# Redesigning a nanobody against a PEGA domain-containing protein

The target is a PEGA domain-containing protein from Bacteroidota.

Target sequence: MKKQYLLIWLLCLPLLSLAQQKEGRLQLSYAFTGIKEGYNHQEKVDLYLNDKLIYSGPAAAMDEKRAMDVSLPPGTWELRLESWEWYDEQWEAQTVANGYNIDAVWTSTIKVKKKKKLKIDLEFDIAQNEIREL

Starting nanobody, numbered sequentially rather than by an antibody scheme: QVQLVESGGGLVQPGGSLRLSCVASGFTSDVYLSNWFRQAPGKEREFVAGVRYNDGKTYYADSVKGRFTVSRDDAKNTVYLQMNSLKPEDTGVYYCKRYYWWPRDSLWGQGTQVTVSS

Every structure and outcome here is a computed prediction, and none has been measured.

1. The first swap is Y32->D in the binder's CDR1, where tyrosine hydrogen-bonds to the backbone of target G99. The mutation is predicted to compromise affinity, so the starting sequence remains the working design. The variant cannot be placed reliably on the target. A plausible reason is that aspartate is too short to reach the backbone as tyrosine does.

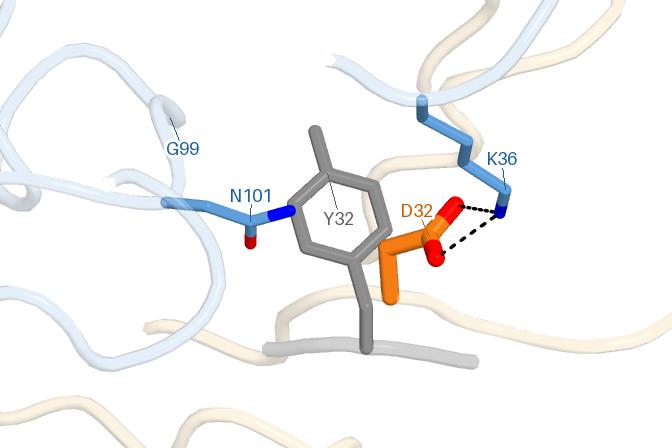
Y32->D near target K36, G99 and N101, with the old side chain gray, the new one orange and target residues blue. Here and below, any dashes link polar atoms that lie close in one sampled model; some don't hold up in repeat predictions, and the text doesn't count them.

2. R52->I replaces a CDR2 arginine that hydrogen-bonds to the target backbone at N101, I126, A127 and Q128 and rests against N101 and N129. Once this swap is in place, the binder is predicted to bind far more tightly, and the variant becomes the working design. I52 lies against target V96 and N101, while binder D55 gains a hydrogen bond to target N129. A compact nonpolar side chain may be cheaper to bury here than a flexible, charged one, even at the price of hydrogen bonds.

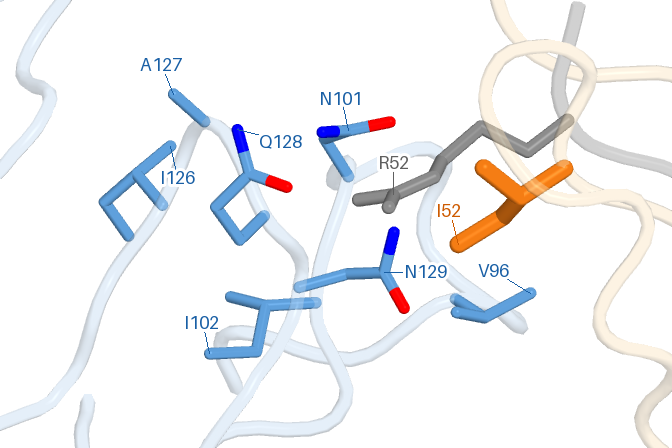
R52->I with target V96, N101, I102 and I126 through N129.

3. Y100->R changes a CDR3 tyrosine that only grazes target Y39. The swap appears inconsequential for predicted binding and is not kept. Arginine finds no lasting contact with the target, which suggests that this side chain contributes little to the interface.

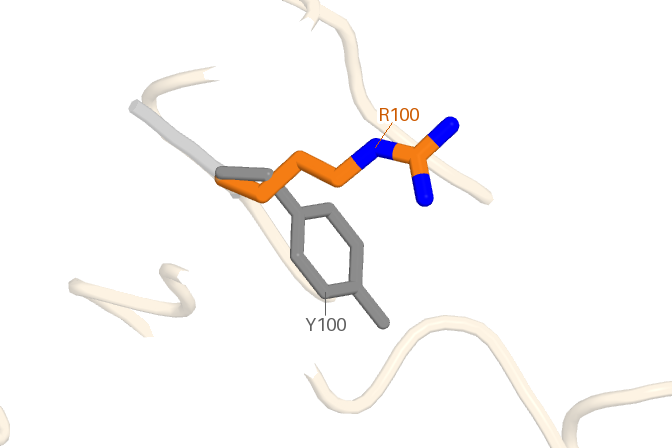
Y100->R in the binder, with no target residue close enough to be drawn.

4. Y99->P alters the neighboring CDR3 tyrosine, which lies against target G99. With proline, predicted binding weakens sharply, so Y99 stays. No dependable model of the complex emerges. Glycine leaves its backbone exposed for a flat ring to cover, and proline probably loses that fit and may also bend the loop.

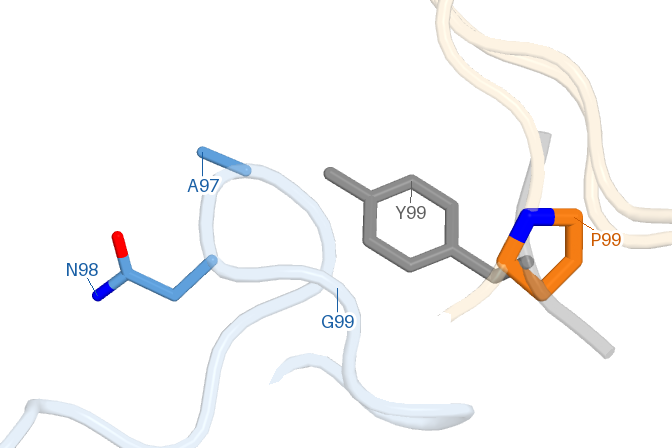
Y99->P overlaid on the working design's pose, with target A97, N98 and G99.

5. Y59->M replaces a CDR2 tyrosine that rests on target V96 and D103. The mutation compromises computed affinity and is dropped. Methionine still touches V96 but loses D103, while binder K57 gains a hydrogen bond to target N129. The broad ring seems to span this patch better than a thin, flexible chain.

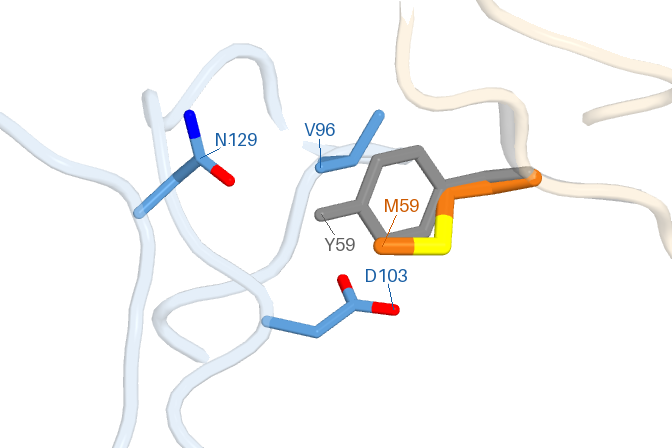
Y59->M with target V96, D103 and N129.

6. L33->Y changes a CDR1 leucine nestled against target V96 and G99. Once tyrosine is in place, the binder is expected to bind far more loosely, and the working design keeps L33. The variant has no trustworthy position on the target, possibly because the ring is too large for a space that leucine fills well.

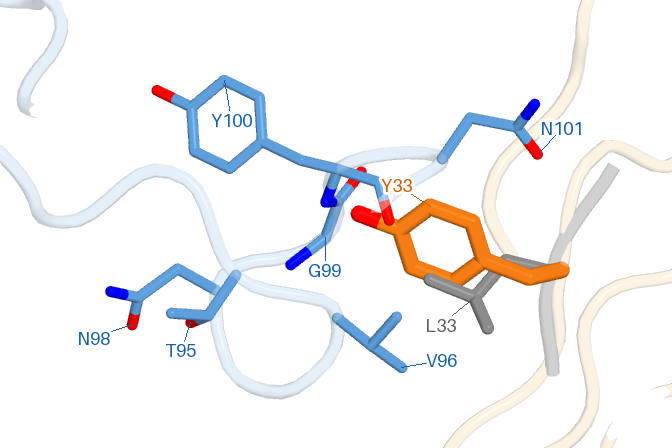
L33->Y overlaid on the working design's pose, with target T95, V96 and N98 through N101.

7. Y32->N returns to the CDR1 tyrosine, which now touches target N101 as well as bonding to the backbone of target G99. The swap appears detrimental to modelled binding and is set aside. Asparagine hydrogen-bonds to N101, but the G99 bond disappears and binder I52 loses contact with target V96. The new polar contact apparently cannot replace tyrosine's reach and surface.

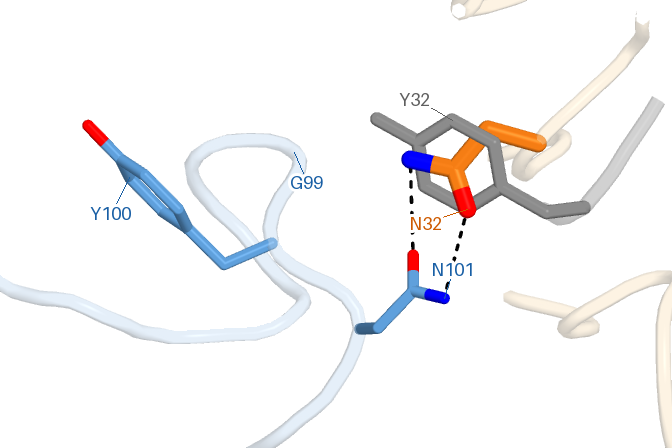
Y32->N with target G99, Y100 and N101.

8. D55->N removes the charge from a CDR2 residue that hydrogen-bonds to target N129. With asparagine, predicted binding improves, and N55 joins I52 in the working design. It keeps the hydrogen bond and also presses against N129, although binder I52 slips away from target V96. A neutral amide probably sits more comfortably here, since it sheds water more easily than a carboxylate and can both donate and accept hydrogen bonds.

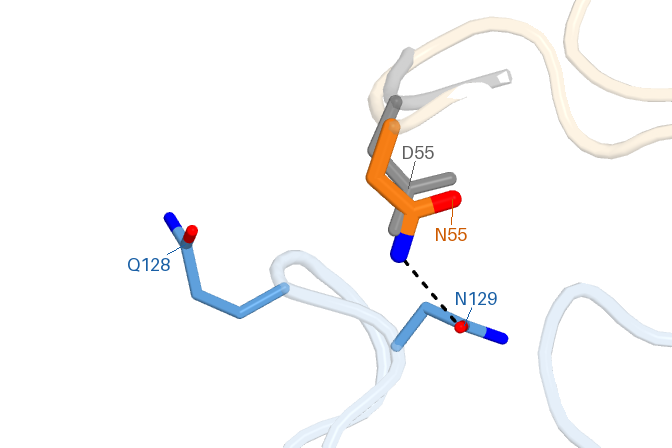
D55->N with target Q128 and N129.

9. W101->G removes a CDR3 tryptophan whose side chain meets target K36, Y39 and N101 and whose backbone hydrogen-bonds to Y39. The mutation compromises predicted affinity and is discarded. Glycine merely brushes K36. Binder W102 moves against K36, and binder R104 leaves Y39. At target N129, binder N54 and K57 gain hydrogen bonds, while N55 loses its packing and Y59 its bond. These shifts seem unable to compensate for the missing ring system.

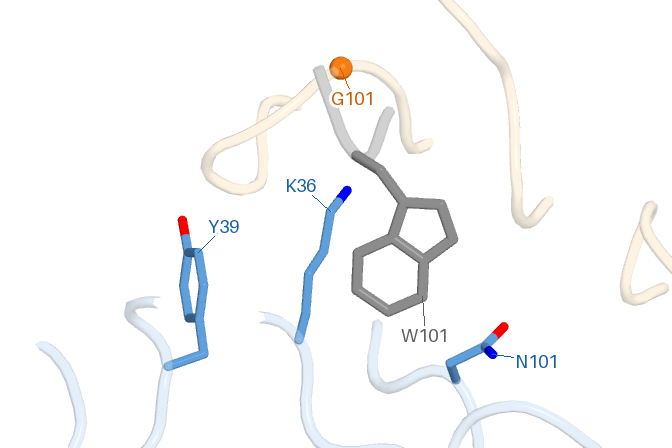
W101->G with target K36, Y39 and N101.

10. W101->E puts an acid in place of the same tryptophan, beside target K36, Y39 and N101. Once this swap is made, the binder is predicted to bind more loosely, so W101 stays. Glutamate lies along K36, forms a salt bridge with it and keeps the backbone bond to Y39. Binder F47 gains contact with target V96, and the contacts at target N129 shift as in step 9. Broad aromatic coverage is probably worth more here than a charge pair.

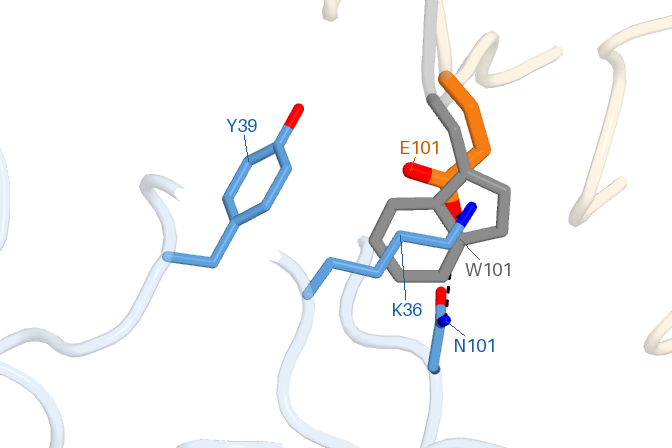
W101->E with target K36, Y39 and N101.

11. Y32->D recurs, now alongside I52 and N55, replacing the tyrosine that bonds to target G99 and leans on target N101. It again appears detrimental to predicted binding and is not kept. Aspartate makes no stable target contact. Binder K57, W102 and R104 gain contacts with target N129, Y39 and Y100 respectively, but binder N55 loses its packing against N129 and Y59 its bond there. As in steps 1 and 7, a short polar side chain seems a poor substitute.

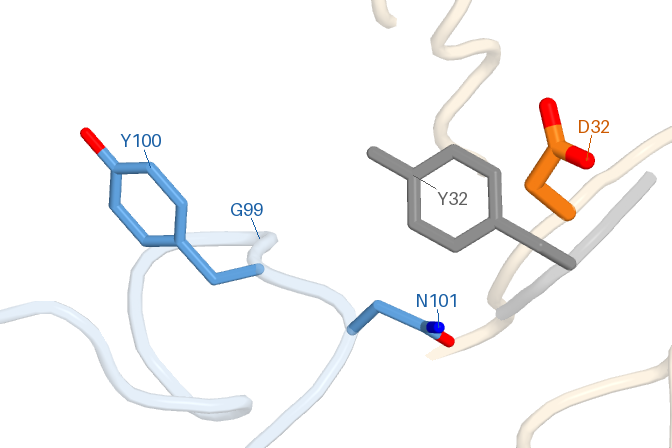
Y32->D with target G99, Y100 and N101.

12. K57->H changes a CDR2 lysine that only just reaches target N129. With histidine, computed binding holds steady, and the working design keeps K57. Histidine does hydrogen-bond to N129, but that bond may simply replace one to water, leaving little net gain.

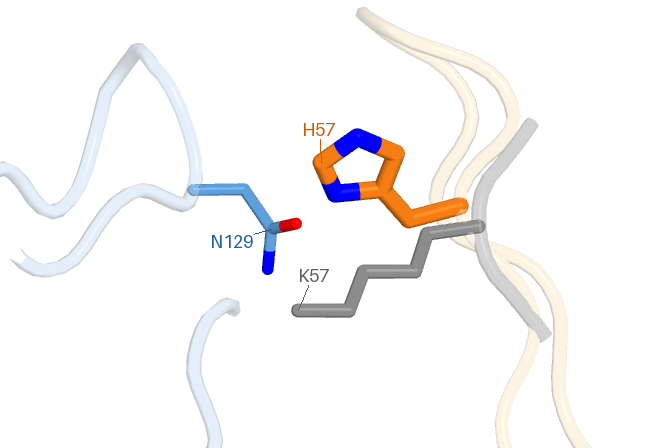
K57->H with target N129.

13. L33->D puts a charge where the CDR1 leucine meets target V96 and G99. The mutation severely compromises predicted affinity and is rejected. No reliable bound arrangement is found, perhaps because burying a carboxylate against valine is costly. Together with step 6, this suggests that the position needs both moderate size and nonpolar character.

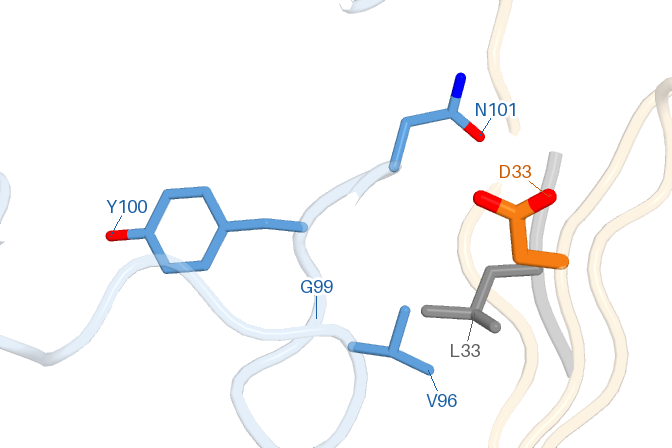
L33->D overlaid on the working design's pose, with target V96, G99, Y100 and N101.

14. N54->V replaces a CDR2 asparagine that skims target A127, Q128 and N129. Once valine is in place, the binder is predicted to bind more tightly, and V54 enters the working design. It settles against Q128, and binder I52 regains contact with target V96. Valine probably turns a loose polar approach into a snug fit, since even glutamine offers nonpolar carbons to rest on.

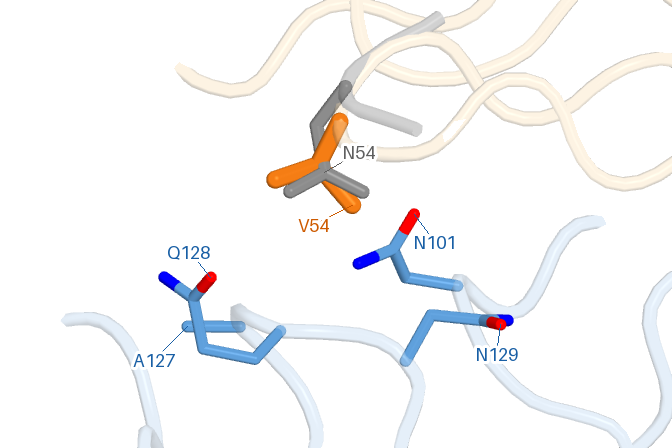
N54->V with target N101, A127, Q128 and N129.

15. N35->F changes a CDR1 asparagine that hydrogen-bonds to the backbone of target V96. The swap appears highly detrimental to modelled binding, so N35 is retained. The variant's placement is too uncertain to show new contacts. The phenylalanine side chain cannot make the hydrogen bond, and its bulk may also push the partners apart.

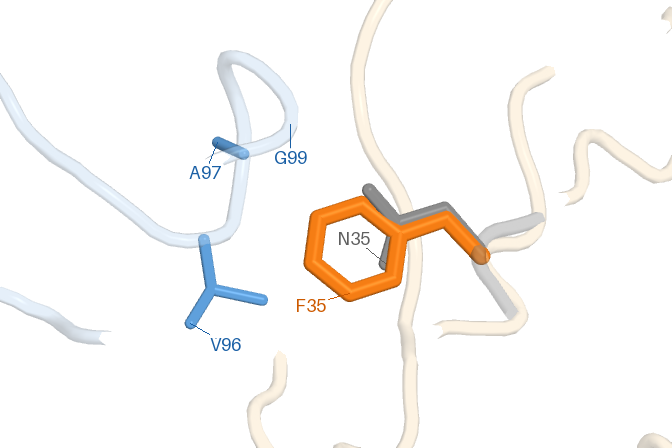
N35->F overlaid on the working design's pose, with target V96, A97 and G99.

16. Y99->L revisits the CDR3 tyrosine that covers target G99. With leucine, predicted binding weakens greatly, and the swap is dropped. As with proline, no convincing complex results. Leucine places no unusual constraint on the backbone, so loss of the tyrosine side chain is the likelier explanation common to both steps.

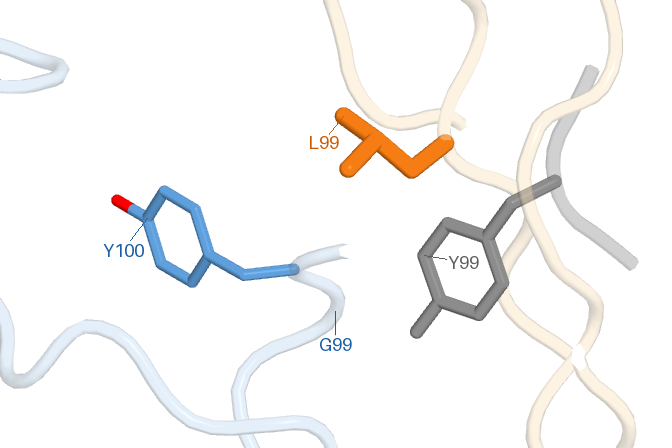
Y99->L with target G99 and Y100.

17. R104->Q replaces a CDR3 arginine that lies on target Y39 and hydrogen-bonds to target H41. The mutation is predicted to spare affinity, but it is not carried forward. Glutamine keeps the Y39 contact without the H41 bond, suggesting that neither this bond nor the positive charge adds much.

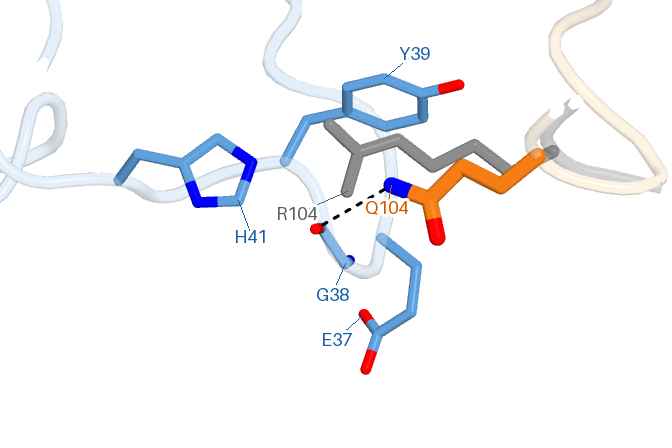
R104->Q with target E37, G38, Y39 and H41.

18. Y59->G removes the CDR2 ring that spans target V96 and D103 and now hydrogen-bonds to target N129. Once glycine is in place, the binder is expected to bind more loosely, so Y59 remains. Glycine holds no persistent target contact, and binder R104 loses its bond to target H41. As in step 5, the likely cost is reduced coverage of this patch.

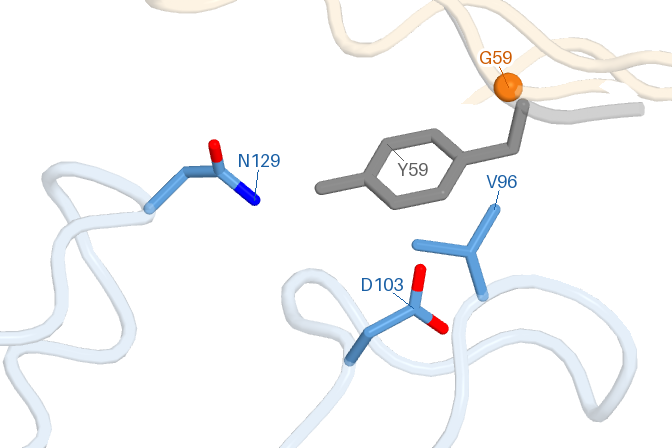
Y59->G with target V96, D103 and N129.

The best design carries R52->I, D55->N and N54->V, all in CDR2. It is predicted to bind far better than the starting nanobody, and its interface is modelled with confidence.

Final sequence: QVQLVESGGGLVQPGGSLRLSCVASGFTSDVYLSNWFRQAPGKEREFVAGVIYVNGKTYYADSVKGRFTVSRDDAKNTVYLQMNSLKPEDTGVYYCKRYYWWPRDSLWGQGTQVTVSS

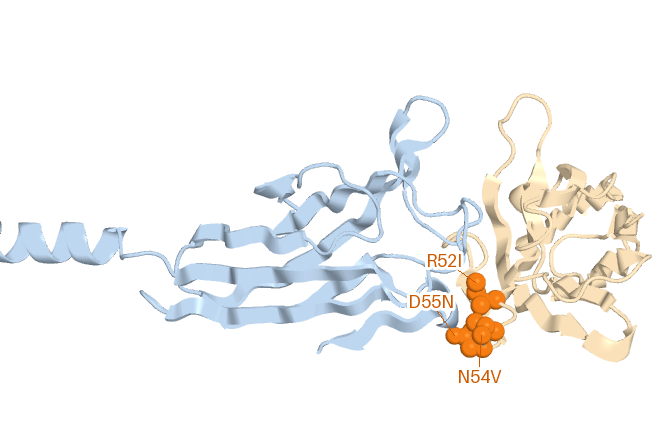
The whole final complex, with the target pale blue, the binder pale orange and the side chains that differ from the start as orange spheres.

Against this target, the predictions favor a binder that covers the loop residues from V96 to D103, reaches Q128 and N129 with CDR2, and meets K36 and Y39 with CDR3. In CDR2 they favor compact, uncharged side chains: isoleucine at 52 against target V96, N101 and N129, valine at 54 against target Q128, and asparagine at 55 bonding to target N129.

The most sensitive binder positions are L33, N35 and Y99, gathered around target V96 and G99. They appear to need a medium nonpolar chain, a small hydrogen-bonding amide and an aromatic ring, respectively. The predictions also favor keeping the binder's aromatic Y32, Y59 and W101. Binder F47 touches target A97 but is untested, while binder positions 57, 100 and 104 each tolerate the swap tried.

The models disfavor bulky rings at binder positions 33 and 35, acids at 32, 33 and 101, and giving up a well-seated aromatic side chain for a new hydrogen bond or salt bridge.